The target is UPF0237 protein HMPREF1862_00231 from Varibaculum.

Target sequence: MKKPGSRNREIAGKERKLKHVKAIMTVTGIDHTGIIAAVSQALAQNQVNITNVSQTLMDEYFTMIMQLEFDENQIGLAQVQVAMAPVEEAERLVIKVQAEELFNAMHKL

Starting antibody Fv, with VH and VL each numbered sequentially: VH: EVKLLESGPGLVAPSESLSITCTISGFSDTNFFISWIRQPPGKGLEWLGVIAATGAKYFNSLFKSRLSITRDNSKSQVFLEMDSLQTDDTAMYYCAKLFDNSDGEYWGQGTSVTVSS VL: EIVMTQSPKFMSTSIGDRVNITCKATQNIGDYLTWYQQKPGQSPQALIFLASDRNTGVPARFTGSGSGTDFTLTINNVKSEDLADYFCLQSDDVPYTFGSGTKLEIK

Predicted starting complex, target first:
Amino acid sequence: MKKPGSRNREIAGKERKLKHVKAIMTVTGIDHTGIIAAVSQALAQNQVNITNVSQTLMDEYFTMIMQLEFDENQIGLAQVQVAMAPVEEAERLVIKVQAEELFNAMHKL
Amino acid sequence: EVKLLESGPGLVAPSESLSITCTISGFSDTNFFISWIRQPPGKGLEWLGVIAATGAKYFNSLFKSRLSITRDNSKSQVFLEMDSLQTDDTAMYYCAKLFDNSDGEYWGQGTSVTVSS
Amino acid sequence: EIVMTQSPKFMSTSIGDRVNITCKATQNIGDYLTWYQQKPGQSPQALIFLASDRNTGVPARFTGSGSGTDFTLTINNVKSEDLADYFCLQSDDVPYTFGSGTKLEIK
């Protein structure tokens, strides 16, 4: 047996497409103090880098879209969503994380 | 080398609670996520939920109201608790570290839980 | 929640045959799909990661194909030790969801 299964990006002789995954995260809810701090802290705790942020308030409605980058060898896409679940509950937010490629395929032609 | 072993009660009376311990050896990664999965006799697999090393959790909505997942990193243990068991909760219960790009996939051998009076 | 529809539920086949097992997802999951084999009395073992990448030690006669919503596990040259249940799992989004399973019998 030559190859470890999970750590080797050499499964079937292939390099996996993205070691540094780019993702889009959307955050919506009713505005209150501490939303950005809570979201950012959870991302930092999981080694997820924020590469771009756009945030808007419409009356009491908070909306934010973030571009994220992370090493999929350290944390997976769905695991980032799991890491956000405590923030969703504590701050009463809706947070959704999608791979940028899937996001673009769903929303652009 | 990561190994997982479930330890549970075997037999539980209806309306009682279930508690299962997953003991992990070879644990060294603070980013190690543990899932709980069950398999009723003759049926497929049901993913119950997951806990991160940080304690962040996500539960399958079908079980969320009666499910608790916790972990003690100092003992390398993860705990599943489920309330108000009924006979259709009879199943093999597994803990698993499911595939991510950083590590392999590891399943415990499972522990059988029978809910019967 | 992403529903995985797996077929067939049951298949009886002969040694040497080719078998196809399919999973269909209710939304695009990219290639975030794992195939499992579960032999009687054992826990599941991963065969194929990321739709097509064989796990270490898995014979080349097991191949995975597809992406997006339609996925296929192919078993070429079926052997007696392939008697098992087979499942898919999507890991694109939580909650993770399994296909209903395929019981493969060898005549």
């Amino acid at each position: 047996m030559k190859k470890p299964g999970s750590r080797n990006r050499e499964i079937a002789g292939k390099e996996r497409k993205l070691k540094h995954v780019k993702a889009i995260m959307t955050v919506t809810g009713i505005d209150h103090t501490g939303i950005i701090a809570a979201v950012s802290q959870a991302l930092a705790q999981n080694q997820v880098n924020i590469t771009n942020v756009s945030q808007t308030l419409m009356d009491e409605y908070f909306t934010m879209i973030m571009q994220l980058e992370f090493d999929e060898n350290q944390i997976g896409l769905a695991q980032v969503q799991v890491a956000m679940a405590p923030v969703e509950e504590a701050e009463r937010l809706v947070i959704k994380v999608q791979a940028e490629e899937l996001f673009n395929a769903m929303h652009k032609l | 080398e990561v190994k997982l072993l479930e330890s549970g009660p075997g037999l539980v009376a209806p309306s009682e609670s279930l508690s299962i311990t997953c003991t992990i050896s070879g644990f060294s990664d603070t980013n190690f996520f543990i899932s709980w999965i069950r398999q009723p006799p003759g049926k497929g697999l049901e993913w119950l939920g997951v806990i991160a090393a940080t304690g962040a959790k996500y539960f399958n909505s079908l079980f969320k109201s009666r499910l608790s997942i916790t972990r003690d990193n100092s003992k390398s243990q993860v705990f599943l608790e489920m309330d108000s068991l009924q006979t259709d909760d009879t199943a093999m219960y597994y803990c698993a570290k499911l595939f991510d790009n950083s590590d392999g996939e590891y399943w415990g051998q499972g522990t059988s839980v029978t809910v019967s009076s | 929640e992403i529903v995985m529809t797996q077929s067939p539920k049951f298949m009886s086949t002969s040694i040497g045959d080719r078998v196809n097992i399919t999973c269909k997802a209710t939304q695009n999951i990219g290639d975030y799909l794992t195939w499992y084999q579960q032999k009687p009395g054992q826990s599941p073992q991963a065969l194929i990661f990321l739709a097509s990448d064989r796990n270490t030690g898995v014979p080349a006669r097991f191949t995975g194909s597809g992406s997006g919503t339609d996925f296929t596990l192919t078993i070429n040259n079926v052997k007696s030790e392939d008697l098992a249940d087979y499942f898919c799992l999507q890991s694109d989004d939580v909650p993770y969801t399994f296909g209903s399973g395929t019981k493969l019998e060898i005549k």

All structures and binding effects described here are computer predictions, not measurements.

Design 1. What happens with V to L at position 94 of VL, in CDR-L3?

Result: The design is much less likely to bind, by the model. In the parent, VL V94 rests against target Q81 and V82, but the leucine variant has no reliable pose. The longer side chain may be hard to fit in this parent's arrangement. The starting antibody remains the parent.

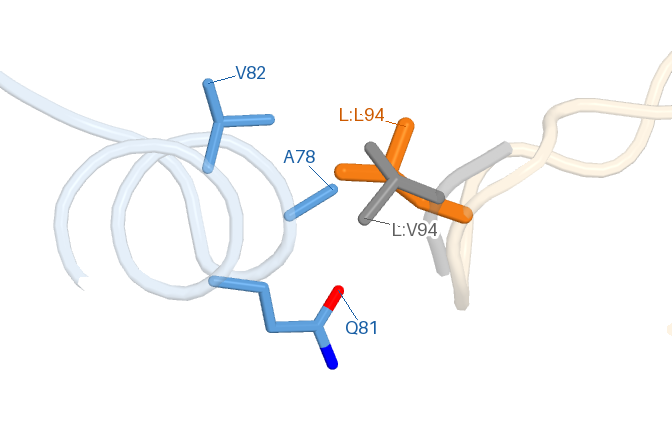
V to L at VL position 94, with the old side chain in gray, the new one in orange and target A78, Q81 and V82 in blue. In every panel, a dashed line is a polar contact in that particular model; the text goes by what most predictions agree on, which may be fewer bonds.

Design 2. What follows from S to K at position 102 of VH (CDR-H3), together with D to V at position 31 of VL (CDR-L1)?

Result: The modelled interaction gets weaker, and neither substitution is kept. VH S102 lies against target N73 and hydrogen-bonds to its backbone, while VL D31 has no stable partner. The variant cannot be placed with confidence, and either change could be responsible.

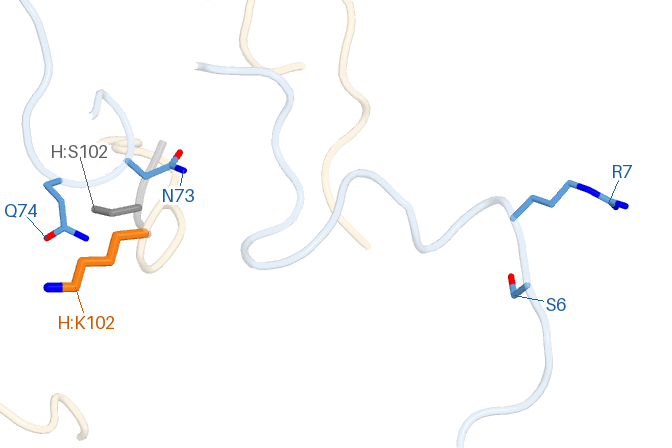
S to K at VH position 102, with target S6, R7, N73 and Q74.

Design 3. How does D to F at position 53 of VL, in CDR-L2, fare?

Result: Predicted binding is about the same, so the parent stays. VL D53 touches target I11 and forms a salt bridge with R16, whereas phenylalanine only grazes target R7. The pose shifts, and VL Y32 loses its hydrogen bond to target E72. These polar contacts appear dispensable here, or the shift compensates for them.

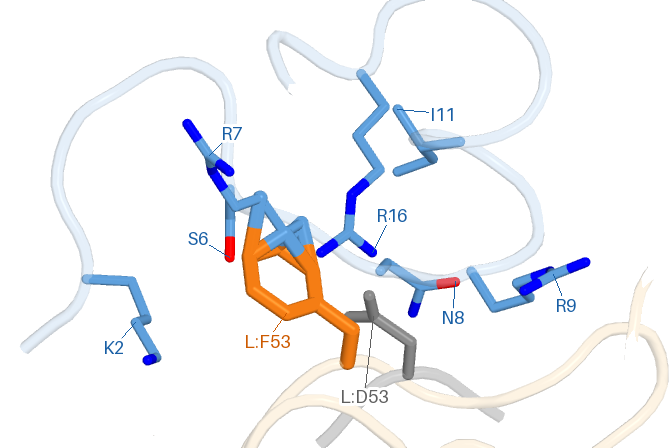
D to F at VL position 53, with target residues including R7, I11 and R16.

Design 4. What about D to E at position 103 and G to I at position 104 of VH, both in CDR-H3?

Result: By the model, binding becomes far less likely, and the pair is dropped. Neither original residue holds a steady contact with the target, and the variant has no dependable pose. Replacing flexible glycine with a bulky, branched residue could distort the loop, although this design does not separate the two changes.

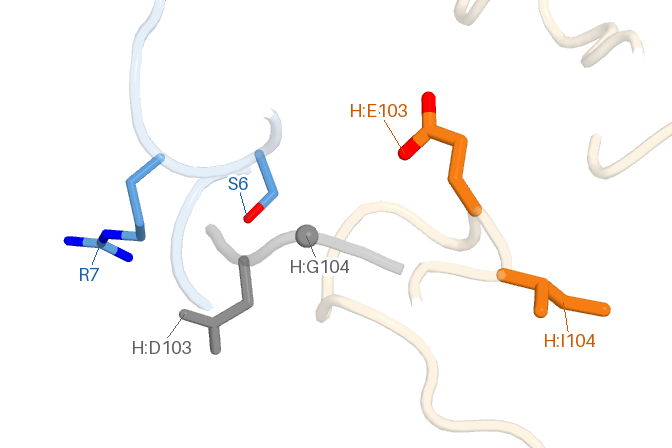
D to E at VH position 103 and G to I at VH position 104, overlaid on the parent's pose, with target S6 and R7.

Design 5. What is the effect of F to M at position 99 and D to E at position 100 of VH, both in CDR-H3?

Result: This design is predicted to bind more tightly and becomes the parent. VH E100 keeps the aspartate's hydrogen bond to target Q79 and, one carbon longer, also packs against that residue. VH position 99 has no steady target contact before or after. The pose shifts too, so neither substitution can take the credit from this comparison alone.

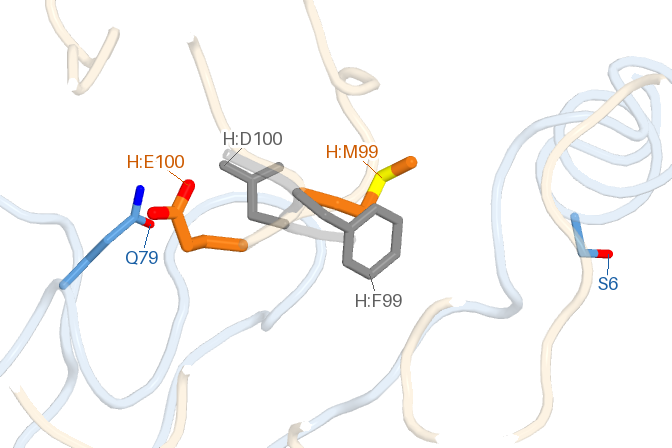
F to M at VH position 99 and D to E at VH position 100, with target S6 and Q79.

Design 6. What does D to W at position 31 of VL, in CDR-L1, do?

Result: The modelled interaction hardly changes in strength, and the parent is retained. Where aspartate has no regular partner, the large tryptophan ring reaches target M1, P4, A99 and E101. However, the pose moves and VL V94 loses its contact with target V82, so gains and losses may cancel.

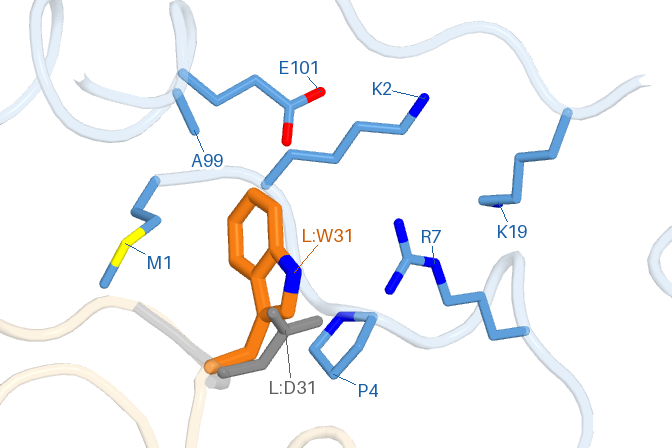
D to W at VL position 31, with target residues including M1, P4, A99 and E101.

Design 7. What happens with E to D at position 100 of VH, restoring the original CDR-H3 residue there?

Result: The design is about as likely to bind as the parent, by the model, and VH E100 stays. Both acids hydrogen-bond to target Q79 and pack against it. Glutamate's extra length therefore seems unnecessary, which points to VH M99 as the source of the gain in design 5, perhaps through the loop's shape.

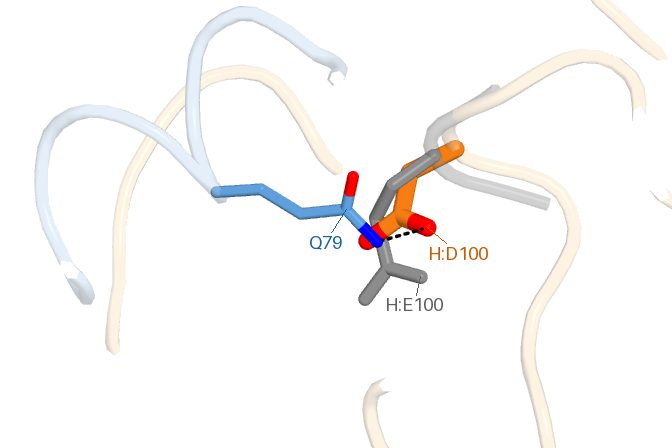
E to D at VH position 100, with target Q79.

Design 8. How does E to N at position 100 of VH fare?

Result: The modelled interaction gets much stronger, and this becomes the parent. The neutral asparagine gives up glutamate's contacts with target Q79 and only brushes target K19 and E72, but the pose shifts. The backbone of VH L98 now hydrogen-bonds to target Q79, VH M99 meets target N73, and VH F33 gains target I75. Meanwhile, VH S102 loses its hydrogen bonds and packing with target N73.

Since aspartate and glutamate perform alike, and asparagine is close to aspartate in size, removing the negative charge plausibly lets the loop settle differently.

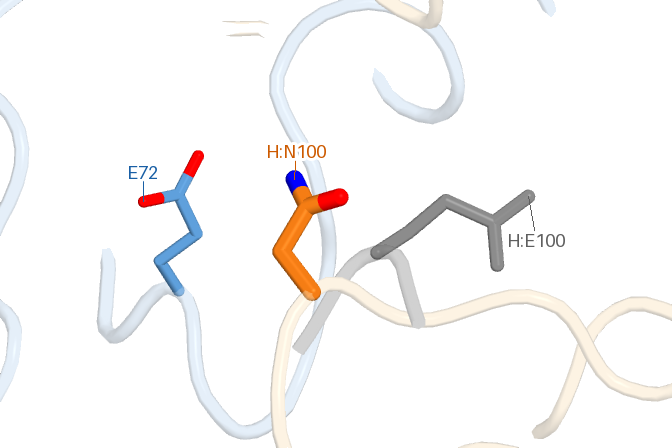
E to N at VH position 100, with the earlier binder overlaid on the new pose and target E72 shown.

Design 9. What follows from G to L at position 30 (CDR-L1) and V to L at position 94 (CDR-L3), both in VL?

Result: Predicted binding stays roughly level, and neither substitution is carried forward. VL L30 packs against target E101 and L102, where glycine only skims L102. VL L94 extends valine's contact with target V82 to A78 and Q81, but VH Y58 loses its hold on V82. The leucine from design 1 is thus tolerated here, possibly owing to the altered CDR-H3 or the accompanying substitution.

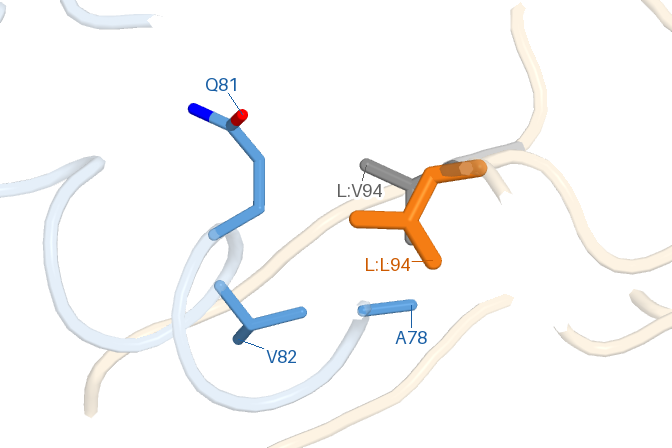
V to L at VL position 94, with target A78, Q81 and V82.

Design 10. What does D to E at position 103 of VH, in CDR-H3, do alone?

Result: The model finds little difference in binding, so the parent stands. Aspartate has no steady contact here, while the longer glutamate lies against target R16 and forms a salt bridge, with no evident net benefit. This tolerance suggests that VH I104 is the problem in design 4, though the parents differ.

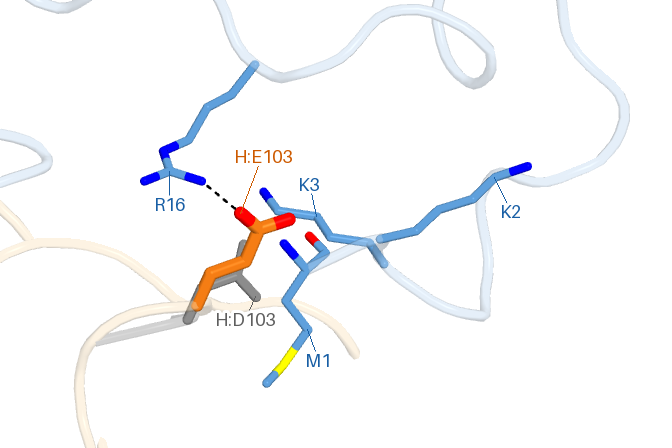
D to E at VH position 103, with target M1, K2, K3 and R16.

Design 11. What about F to E at position 33 (CDR-H1) and K to G at position 57 (CDR-H2), both in VH?

Result: The model makes this design far less likely to bind, and it is set aside. In the parent, VH F33 covers target I75, Q79 and V82, while VH K57 only just reaches target V82 and A85. No trustworthy pose emerges for the variant. Putting a charge against a largely hydrophobic patch is a likely cost, but glycine could also loosen CDR-H2.

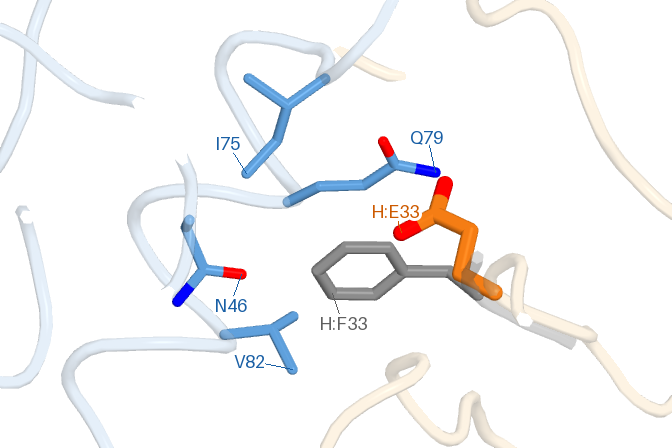
F to E at VH position 33, overlaid on the parent's pose, with target N46, I75, Q79 and V82.

Design 12. What is the effect of N to S at position 31 (CDR-H1) and A to T at position 56 (CDR-H2), both in VH?

Result: The antibody is predicted to bind much more weakly, so the parent stays. Serine loses the light touch of VH N31 on target Q45 and N46. Threonine sits against target V82 and P86, just as VH A56 does. These small contact changes do not explain so large a drop or show which substitution causes it.

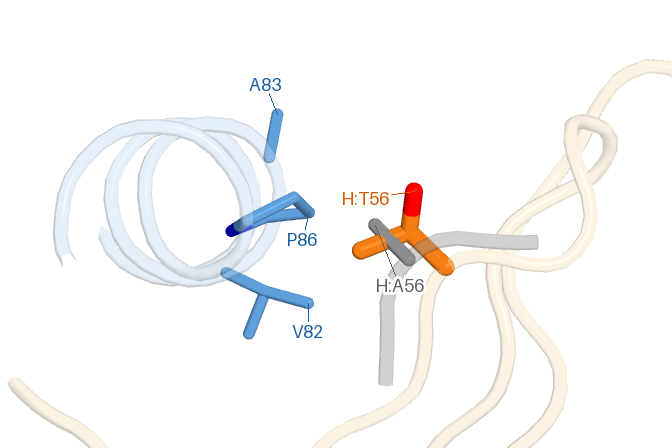
A to T at VH position 56, with target V82, A83 and P86.

Design 13. What happens with D to F at position 92 of VL, in CDR-L3?

Result: Predicted binding is essentially unchanged, and the substitution is not kept. VL D92 makes only glancing contact with target L77, A78 and L102. Phenylalanine packs against both leucines, but VL N28 loses its contact with target L102, which may offset the gain.

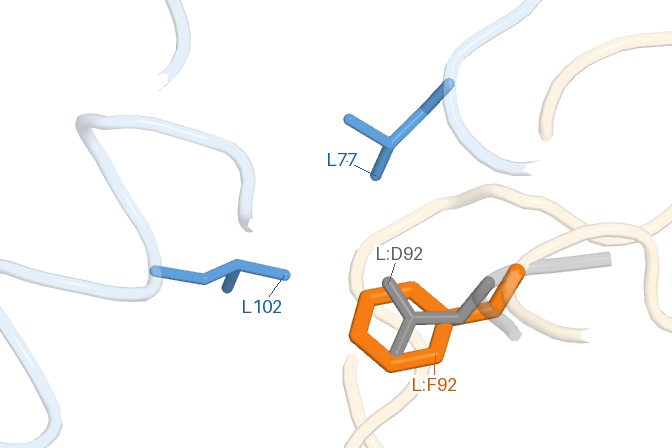
D to F at VL position 92, with target L77 and L102.

Design 14. How does G to A at position 30 of VL, in CDR-L1, fare?

Result: The modelled interaction is about as strong as before, and glycine stays. VL G30 is at the edge of contact with target L102, and alanine has no consistent partner. That marginal contact seems to matter little.

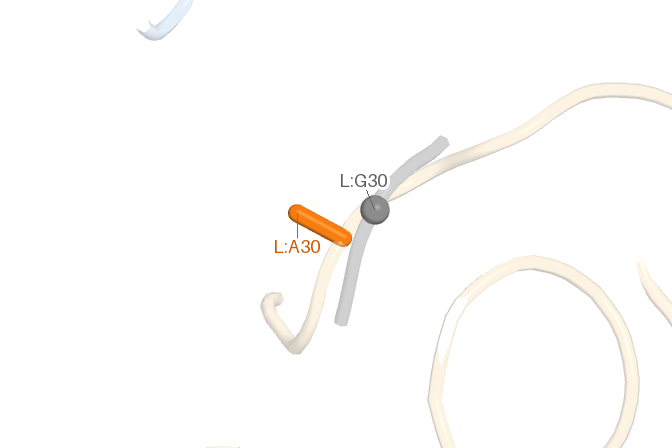
G to A at VL position 30, with no target residue near enough to show.

Design 15. What does D to E at position 92 of VL, in CDR-L3, do?

Result: The design is predicted to bind more tightly, and the substitution is kept. VL E92 packs against target L77 and L102, which aspartate scarcely reaches, and VL N28 retains its contact with L102. Since phenylalanine reaches the same leucines without benefit, the advantage may lie in a slim, flexible chain that adds reach without displacing a neighbour.

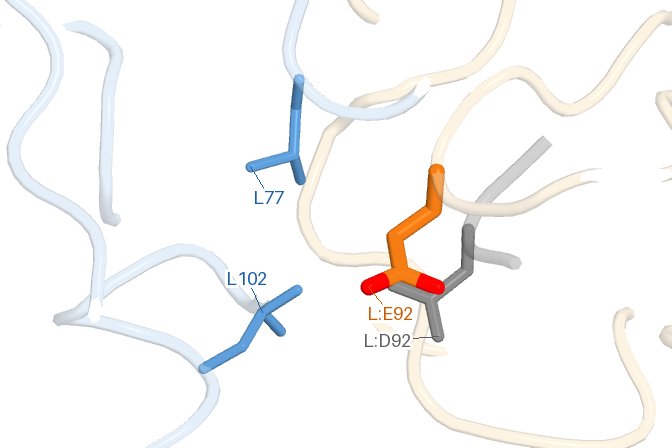
D to E at VL position 92, with target L77 and L102.

Design 15 is the best overall and, by the model, is far more likely to bind than the starting antibody, with a confidently predicted interface. It carries F to M at position 99 and D to N at position 100 of VH, and D to E at position 92 of VL.

Final sequence: VH: EVKLLESGPGLVAPSESLSITCTISGFSDTNFFISWIRQPPGKGLEWLGVIAATGAKYFNSLFKSRLSITRDNSKSQVFLEMDSLQTDDTAMYYCAKLMNNSDGEYWGQGTSVTVSS VL: EIVMTQSPKFMSTSIGDRVNITCKATQNIGDYLTWYQQKPGQSPQALIFLASDRNTGVPARFTGSGSGTDFTLTINNVKSEDLADYFCLQSEDVPYTFGSGTKLEIK

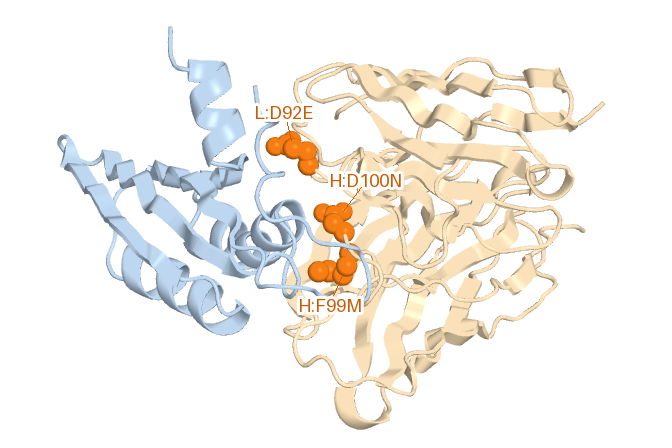
The whole final complex, with the target in pale blue, the binder in pale orange and the side chains that differ from the start as orange spheres.

For this target, the predictions favor hydrophobic and aromatic side chains along the helix from L77 to P86. VH F33, V50, A56 and Y58 and VL V94 gather around target V82, while VL Y96 covers target A78. In CDR-H3, they favor methionine at VH position 99, against target N73, Q74 and I75, and neutral asparagine over either acid at position 100. In this arrangement, the VH L98 backbone hydrogen-bonds to target Q79, and VH N101 to target N73. At VL position 92, glutamate suits target L77 and L102 better than aspartate or phenylalanine.

Polar contacts complete the modelled interface: VL Y32 hydrogen-bonds to target E72, and VH D103, VL D53 and VL D93 pair with target R16, R9 and K96, respectively. Extra contacts alone, whether from a large ring or a salt bridge, do not ensure stronger predicted binding. The predictions argue against the paired VH changes tried at positions 33 and 57, 31 and 56, and 103 and 104, and against VH K102 combined with VL V31. They also make valine the safer choice at VL position 94, where leucine's effect depends on its surroundings.